# Substitutions in a nanobody against an Acinetobacter DUF488 family protein

The target was a DUF488 family protein from Acinetobacter.

Target sequence: MQIQIKRAYSPVTAEDGLRILVDRLWPRGIKKQDAKIDLWPKEITPSTVLRQSYHQDLIGWEEFRAKYLLELMQHPETLAELRRLGQQNNISLITAAKNTSQNHAVVLKHYLEHPEEENT

Starting nanobody (VHH), numbered sequentially along the chain: QWQLVESGGGLVQAGGSLRLSCTASGFSSSSYIRGWYRQTAGNEREWVAFIKPDGGTNYADSVKGRFTISRDNAKNTVYLQMNSLKPEDTAVYYCATYELDDVLPKSWGQGTPVTVSS

In silico complex, binder last:
């Protein structure tokens, strides 16, 4: 499985494979034709309430991560399809998030790579 | 009734070409992503190509440069032009239709078999 995380503002390359936007909102300043986004599975992006709570410092990272994992657990068929696509192709998770080491795309990447950890 | 019907499959020698068609009926597909997948017996379905409402395309690495996806919205039809066919392209080909904001297809066709002889 070859999944990378890429900022929405980074150059598009052929090595990106399937470009999957994982933000709830479209990145500002990027035309849809130029972004080359293949899929935009909004249902597995952090909910508006959760994103706003974290953005406004009402919750910390660990609480955000834990709540986002719970949201992901509600979409097992979507996550299974993303995993299947990633087994056959390179995948780039595209986000406008500025913090490249601590963001929801990092949480999603780990969740996709470790299906054994989603058992409930 | 919302239906997708594939056609154009058949037997062809390696190096040959085929054009697959998939016509939607019961709905207008112009605002949806159209795609092609393929499946061999005992294996998972493999993505082949997408075409988006704005005309943007993407292809699996295994078919880049050989296959071209296109659409004719007036006919509610998507096409897959397959050139330089190889025996490993042998599969049942399915068309799919889905919204941009979902990775799960809203519908699948019944499939059209393609056999590429060596």
């Amino acid at each position: 499985m070859q999944i990378q995380i890429k900022r929405a503002y980074s150059p598009v390359t052929a090595e990106d494979g399937l470009r999957i936007l994982v933000d709830r909102l479209w990145p500002r300043g990027i035309k849809k034709q130029d972004a080359k986004i293949d899929l935009w599975p909004k249902e597995i992006t952090p909910s508006t309430v959760l994103r706003q709570s974290y953005h406004q410092d009402l919750i910390g990272w660990e609480e955000f991560r834990a709540k986002y994992l719970l949201e992901l657990m509600q979409h097992p068929e979507t996550l299974a399809e993303l995993r299947r696509l990633g087994q056959q192709n390179n995948i780039s998770l595209i986000t406008a998030a500025k913090n490249t080491s601590q963001n929801h795309a990092v949480v999603l990447k780990h969740y996709l790579e470790h299906p054994e950890e989603e058992n409930t | 009734q919302w239906q997708l019907v594939e056609s154009g499959g058949g037997l062809v020698q390696a190096g040959g070409s085929l054009r697959l068609s998939c016509t939607a009926s019961g709905f207008s597909s112009s605002s949806y992503i159209r795609g092609w997948y393929r499946q061999t017996a005992g294996n998972e379905r493999e993505w082949v190509a997408f075409i988006k409402p704005d005309g943007g395309t993407n292809y699996a690495d295994s078919v880049k440069g050989r296959f071209t996806i296109s659409r004719d919205n007036a006919k509610n039809t998507v096409y897959l032009q397959m050139n330089s066919l190889k025996p490993e392209d042998t599969a049942v080909y399915y068309c799919a239709t889905y919204e941009l904001d979902d990775v799960l297809p809203k519908s699948w066709g019944q499939g059209t078999p393609v056999t590429v002889s060596s």

All structures and changes in binding described here were computed, not measured.

## K52R

The K52R mutant was predicted to bind more weakly than the starting design, which served as the first reference. In CDR2, Lys52 had donated a hydrogen bond to the backbone of target Ile37. Arginine kept the positive charge, but the mutant could not be placed reliably on the target, so its broader guanidinium group may have fitted poorly.

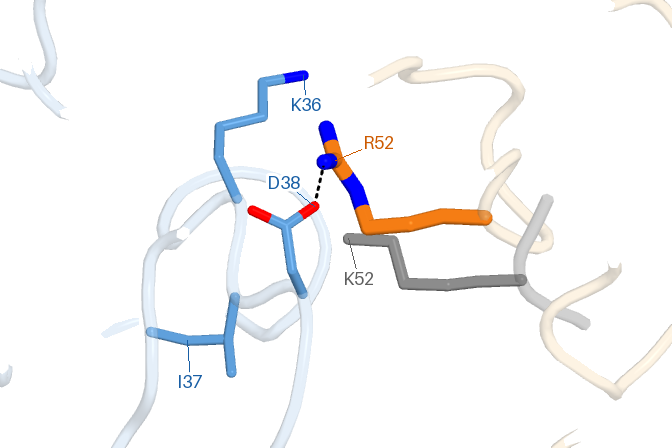
K52R beside target Lys36, Ile37 and Asp38, with the old side chain in gray, the new one in orange and target residues in blue. Only one of the repeated predictions is pictured each time, with dashes for its possible hydrogen bonds; the text counts only contacts that most of the models share.

## N58W

N58W also weakened predicted binding. Asn58 of CDR2 had lain against target Asp38, hydrogen bonding to it and to the backbone of target Gly17. The mutant's placement was uncertain, but a bulky indole probably could not reproduce the bonds of a small amide.

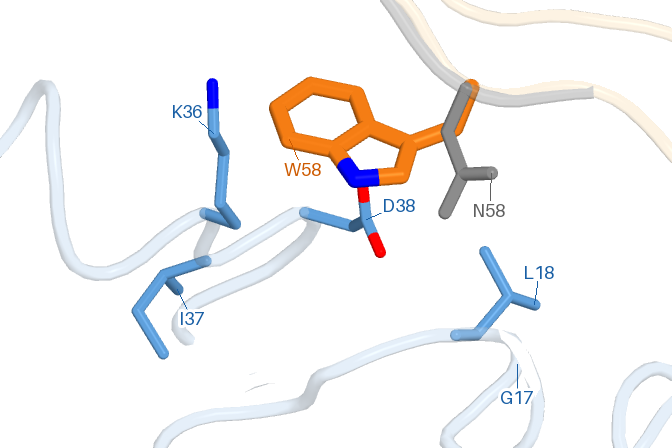
N58W laid onto the reference pose, with target Gly17, Leu18, Lys36, Ile37 and Asp38.

## F50V

With F50V, the nanobody was predicted to bind more weakly. The ring of Phe50, in CDR2, had rested on target Leu18 and Leu39. Valine, though hydrophobic, was presumably too short to cover these leucines, and no dependable binding geometry emerged.

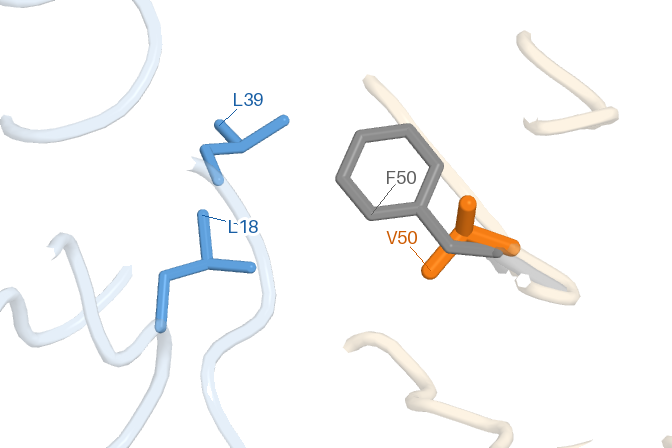
F50V laid onto the reference pose, with target Leu18 and Leu39.

## L104D

Predicted binding fell with L104D in CDR3. Leu104 had contacted Glu77, Thr78 and Glu81 on a target helix. The mutant complex was poorly defined, but aspartate would have removed nonpolar surface and brought a negative charge near two glutamates.

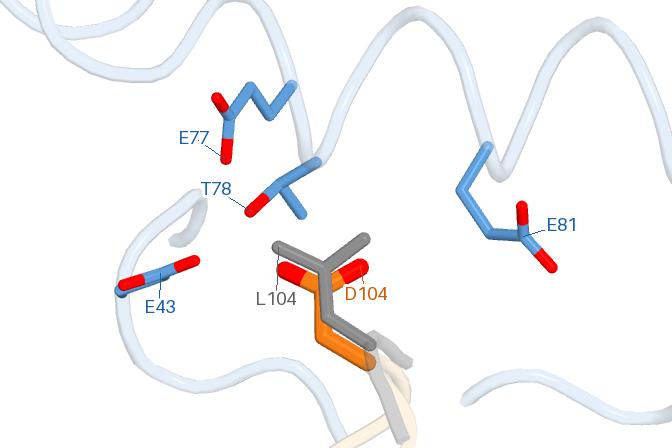
L104D laid onto the reference pose, with target Glu43, Glu77, Thr78 and Glu81.

## I33M

The I33M mutant was predicted to bind more tightly and became the reference. In CDR1, Ile33 had only grazed target Asp38 and Leu39, whereas the longer, unbranched methionine reached Leu18 on a target strand.

The nanobody also shifted. Its Trp47 gained contact with target Gln88, its Phe50 met target Asn89, and its Lys52 hydrogen bonded to the backbone of target Gly17. In exchange, nanobody Glu46, Trp47 and Phe50 lost contact with target Gln88, Leu18 and Leu39, respectively. The benefit may have reflected both the new hydrophobic contact and this rearrangement.

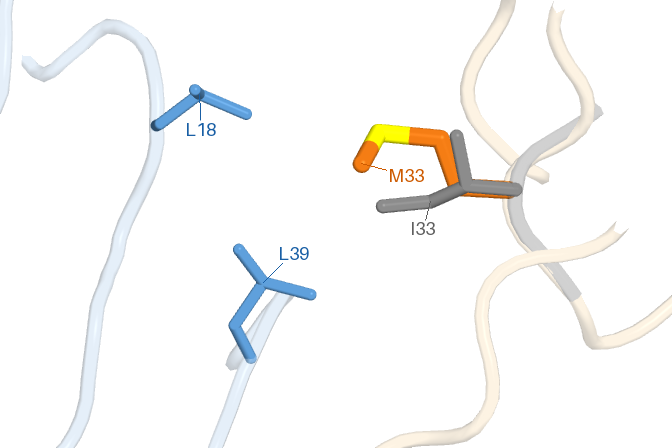
I33M with target Leu18 and Leu39, the earlier nanobody laid onto the new pose.

## F50G, Y98W, D101M and V103I

Together, F50G, Y98W, D101M and V103I gave far weaker predicted binding. In the reference, nanobody Phe50 had contacted target Leu18 and Asn89. Within CDR3, Tyr98 had rested on target Leu39, Asp101 had brushed target Trp40 and Pro41, and Val103 had nestled among target Leu39, Pro41, Thr78, Glu81 and Leu82. Losing the ring or crowding the CDR3 contacts could have been responsible, but the mutant had no reliable orientation and the effects were inseparable.

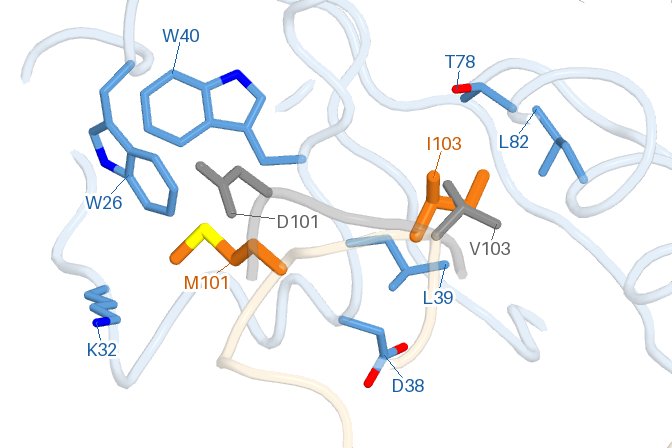
V103I and D101M with target Trp26, Lys32, Asp38, Leu39, Trp40, Thr78 and Leu82.

## F50N, N58L, Y59W and L100G

A mutant combining F50N, N58L, Y59W and L100G was predicted to bind much more weakly. Besides the Phe50 ring, CDR2 lost Asn58, which by then hydrogen bonded to target Asn89 and the Gln88 backbone, and Tyr59, which had no consistent contact. CDR3 lost the Leu100 side chain that had lain against target Ile37, Leu39 and Trp40. The complex was too uncertain to interpret, and no single substitution could be blamed.

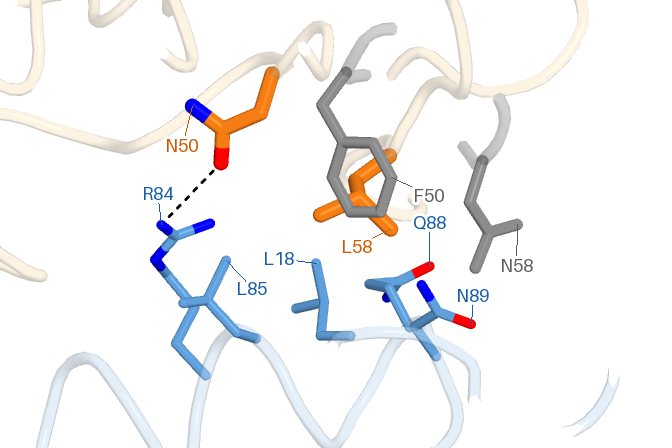
N58L and F50N with target Leu18, Arg84, Leu85, Gln88 and Asn89.

## L100A

On its own, L100A greatly weakened predicted binding. Nanobody Leu100 had combined side-chain contacts to target Ile37, Leu39 and Trp40 with a hydrogen bond between its backbone and that of Trp40. Alanine could in principle keep that bond, so the lack of a well-defined complex suggested that the side chain mattered.

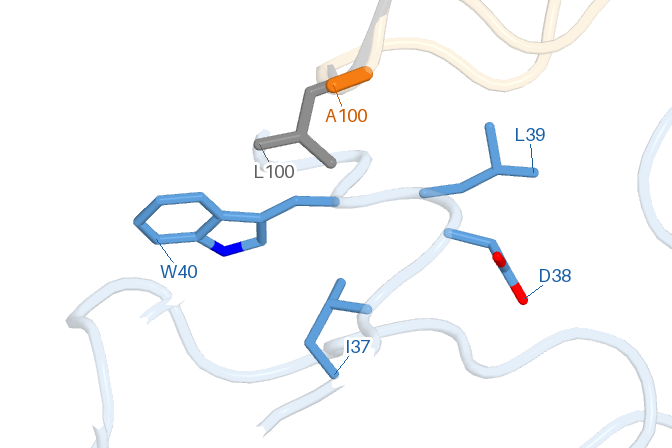
L100A with target Ile37, Asp38, Leu39 and Trp40.

## F50N

The single F50N mutant was likewise predicted to bind far more weakly. A small polar amide replaced the ring that had touched target Leu18 and Asn89, and the nanobody could no longer be positioned with confidence. Taken with F50V, this pointed to a need for a large hydrophobic side chain.

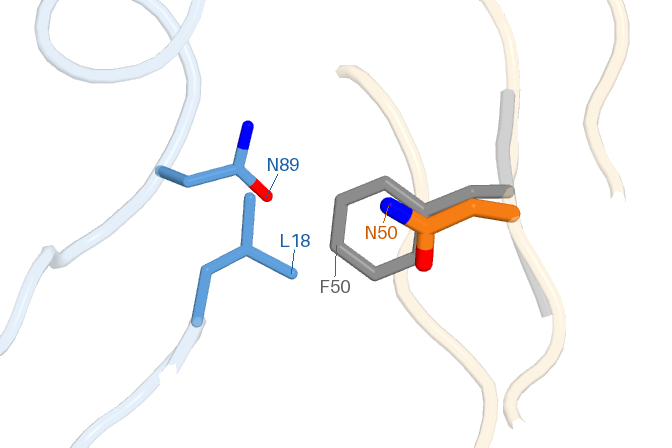
F50N with target Leu18 and Asn89.

## K52G

Much weaker binding was predicted for K52G. In the reference, nanobody Lys52 had lain against target Asp38, formed a salt bridge with it and hydrogen bonded to the backbone of target Gly17. Glycine could supply none of these side-chain interactions and may also have loosened CDR2, although the model was too uncertain to show this.

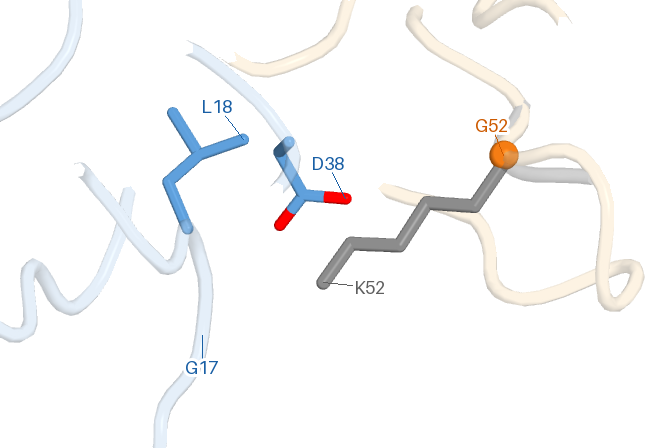
K52G laid onto the reference pose, with target Gly17, Leu18 and Asp38.

## V103P

The V103P mutant was predicted to bind more weakly. Nanobody Val103 had filled a largely hydrophobic site between target loop residues Leu39 and Pro41 and helix residues Thr78, Glu81 and Leu82. Proline retained only the Thr78 contact, probably because its ring folded back onto the backbone instead of projecting into the site.

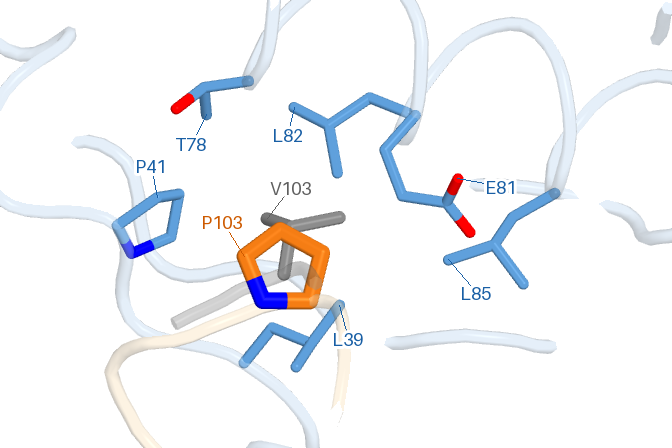
V103P with target Leu39, Pro41, Thr78, Glu81, Leu82 and Leu85.

## F50Y, K52A, Y98V and D101R

Combining F50Y, K52A, Y98V and D101R sharply weakened predicted binding. Alanine could not maintain the salt bridge to target Asp38, tyrosine added a hydroxyl to the ring beside target Leu18, and valine offered less reach toward target Leu39. Arginine reversed a charge near target Trp40 and Pro41. Without a trustworthy structure, the contribution of each remained unknown.

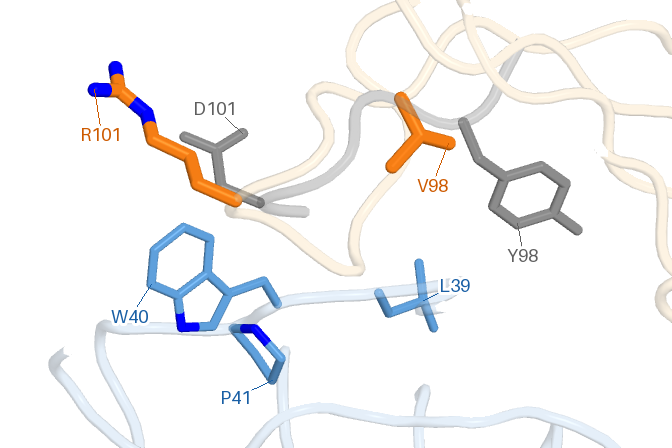
D101R and Y98V with target Leu39, Trp40 and Pro41.

## D102S

With D102S, the nanobody was predicted to bind more tightly, and this substitution joined I33M in the reference. Asp102 of CDR3 had only skimmed target Leu39, and serine made similarly faint contact with target Leu39, Trp40 and Pro41. Elsewhere, nanobody Met33 gained contact with target Leu39, and nanobody Leu104 with target Glu77 and Thr78. The aspartate had been close to target Glu43 in the starting design, so relief of charge repulsion may have let the loop settle.

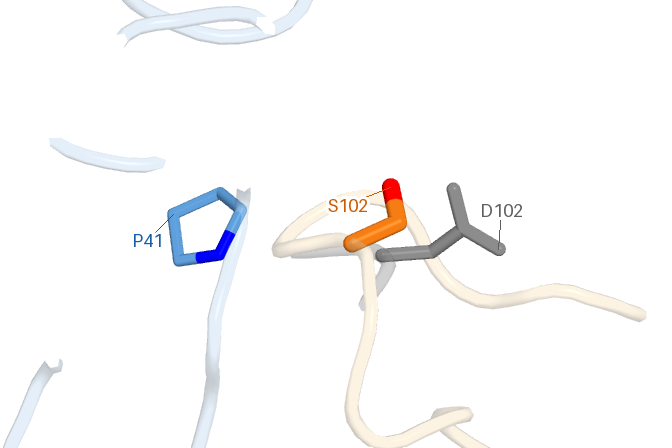
D102S with target Pro41.

## S29F, M33I, Y98L and L100G

The mutant carrying S29F, M33I, Y98L and L100G was predicted to bind more weakly. Nanobody position 29 made no lasting contact before or after. Ile33 lost methionine's hold on target Leu18, and both it and Leu98 merely brushed target Leu39. Gly100 kept only a glancing contact with target Trp40, without the backbone hydrogen bond.

The nanobody moved, bringing its Trp47 onto target Leu18, switching its Lys52 hydrogen bond from target Gly17 to Ile37, and breaking the bond between its Tyr37 and target Glu81. Reduced hydrophobic contact was a plausible cause of the decline, but the contacts did not explain why it was milder than for L100A in the previous reference.

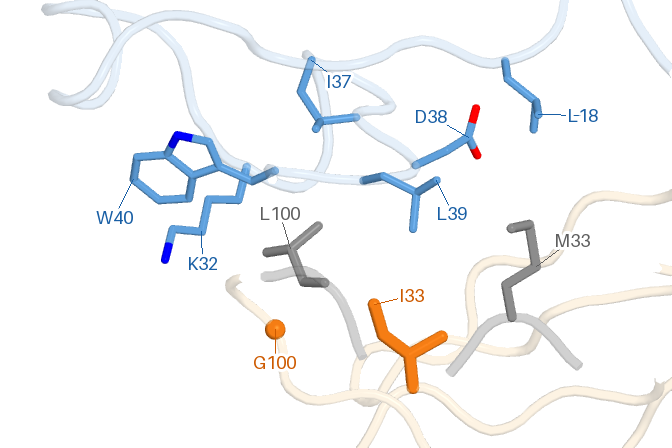
L100G and M33I with target Leu18, Lys32, Ile37, Asp38, Leu39 and Trp40.

## S28D, N58L, Y98L and L100F

Tighter binding was predicted for S28D, N58L, Y98L and L100F together, and all four were carried forward. Nanobody Phe100 kept leucine's contacts and backbone hydrogen bond while extending to target Trp26, Lys32 and Asp38. Nanobody position 58 traded a hydrogen bond to target Asn89 for contact with target Gly17 and Leu18. In CDR3, Leu98 rested on target Leu39 as tyrosine had, while position 28 in CDR1 still made no persistent contact.

Framework Glu44 and Glu46 engaged target Arg84 and Gln88, respectively, whereas nanobody Tyr37, Phe50 and Lys52 lost their respective links to target Glu81, Asn89 and Gly17. This mutant alone could not apportion the gain.

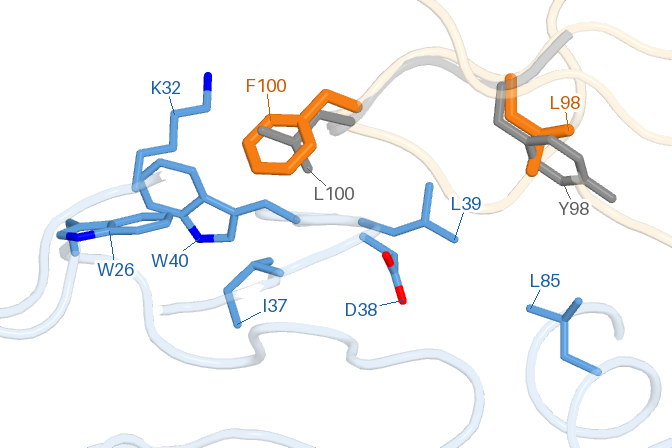
L100F and Y98L with target Trp26, Lys32, Ile37, Asp38, Leu39, Trp40 and Leu85.

## F100L

The reversion F100L was predicted to bind more weakly than the reference. Leucine preserved the backbone hydrogen bond and the contacts with target Ile37, Leu39 and Trp40, but no longer reached target Trp26, Lys32 or Asp38. This isolated a benefit of phenylalanine, probably due to the broader surface covered by its ring.

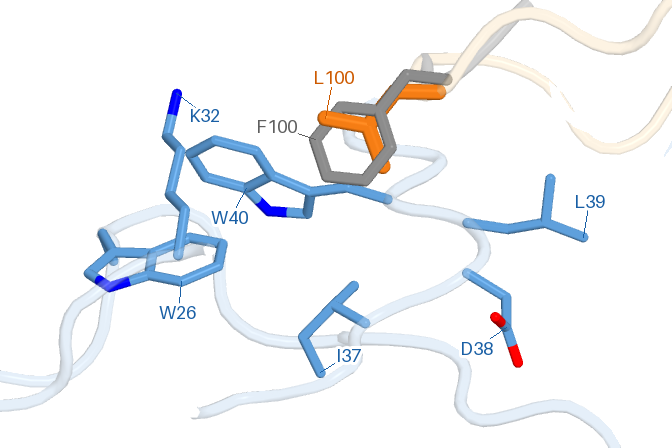
F100L with target Trp26, Lys32, Ile37, Asp38, Leu39 and Trp40.

## The resulting design and the target's preferences

The best design carried S28D, I33M, N58L, Y98L, L100F and D102S. Its interface was modelled with confidence, and it was predicted to bind far more tightly than the starting nanobody.

Final sequence: QWQLVESGGGLVQAGGSLRLSCTASGFDSSSYMRGWYRQTAGNEREWVAFIKPDGGTLYADSVKGRFTISRDNAKNTVYLQMNSLKPEDTAVYYCATLEFDSVLPKSWGQGTPVTVSS

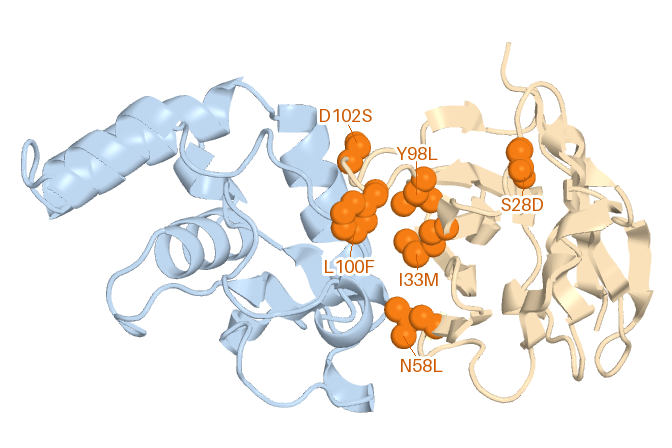
The whole final complex, with the target in pale blue, the nanobody in pale orange and side chains that differ from the start as orange spheres.

The predictions favored hydrophobic coverage of target Leu18, the Ile37 to Pro41 loop and the neighboring helix. On the nanobody, this meant phenylalanine at positions 50 and 100, a long, flexible methionine at 33, valine at 103 and leucine at 104. Among polar residues, they favored lysine at 52, paired with target Asp38, and neutral serine over aspartate at 102. Leucines at nanobody positions 58 and 98 and aspartate at 28 were accommodated, although none was tested alone. In the final model, framework Trp47 also lay against target Leu85, Gln88 and Asn89, while nanobody Glu44 and Asp54 formed salt bridges with target Arg84 and Lys36, respectively.

The predictions disfavored smaller side chains at nanobody positions 50 and 100, arginine or glycine at 52, tryptophan at 58, proline at 103, and aspartate at 102 or 104, where CDR3 approached the target's glutamates.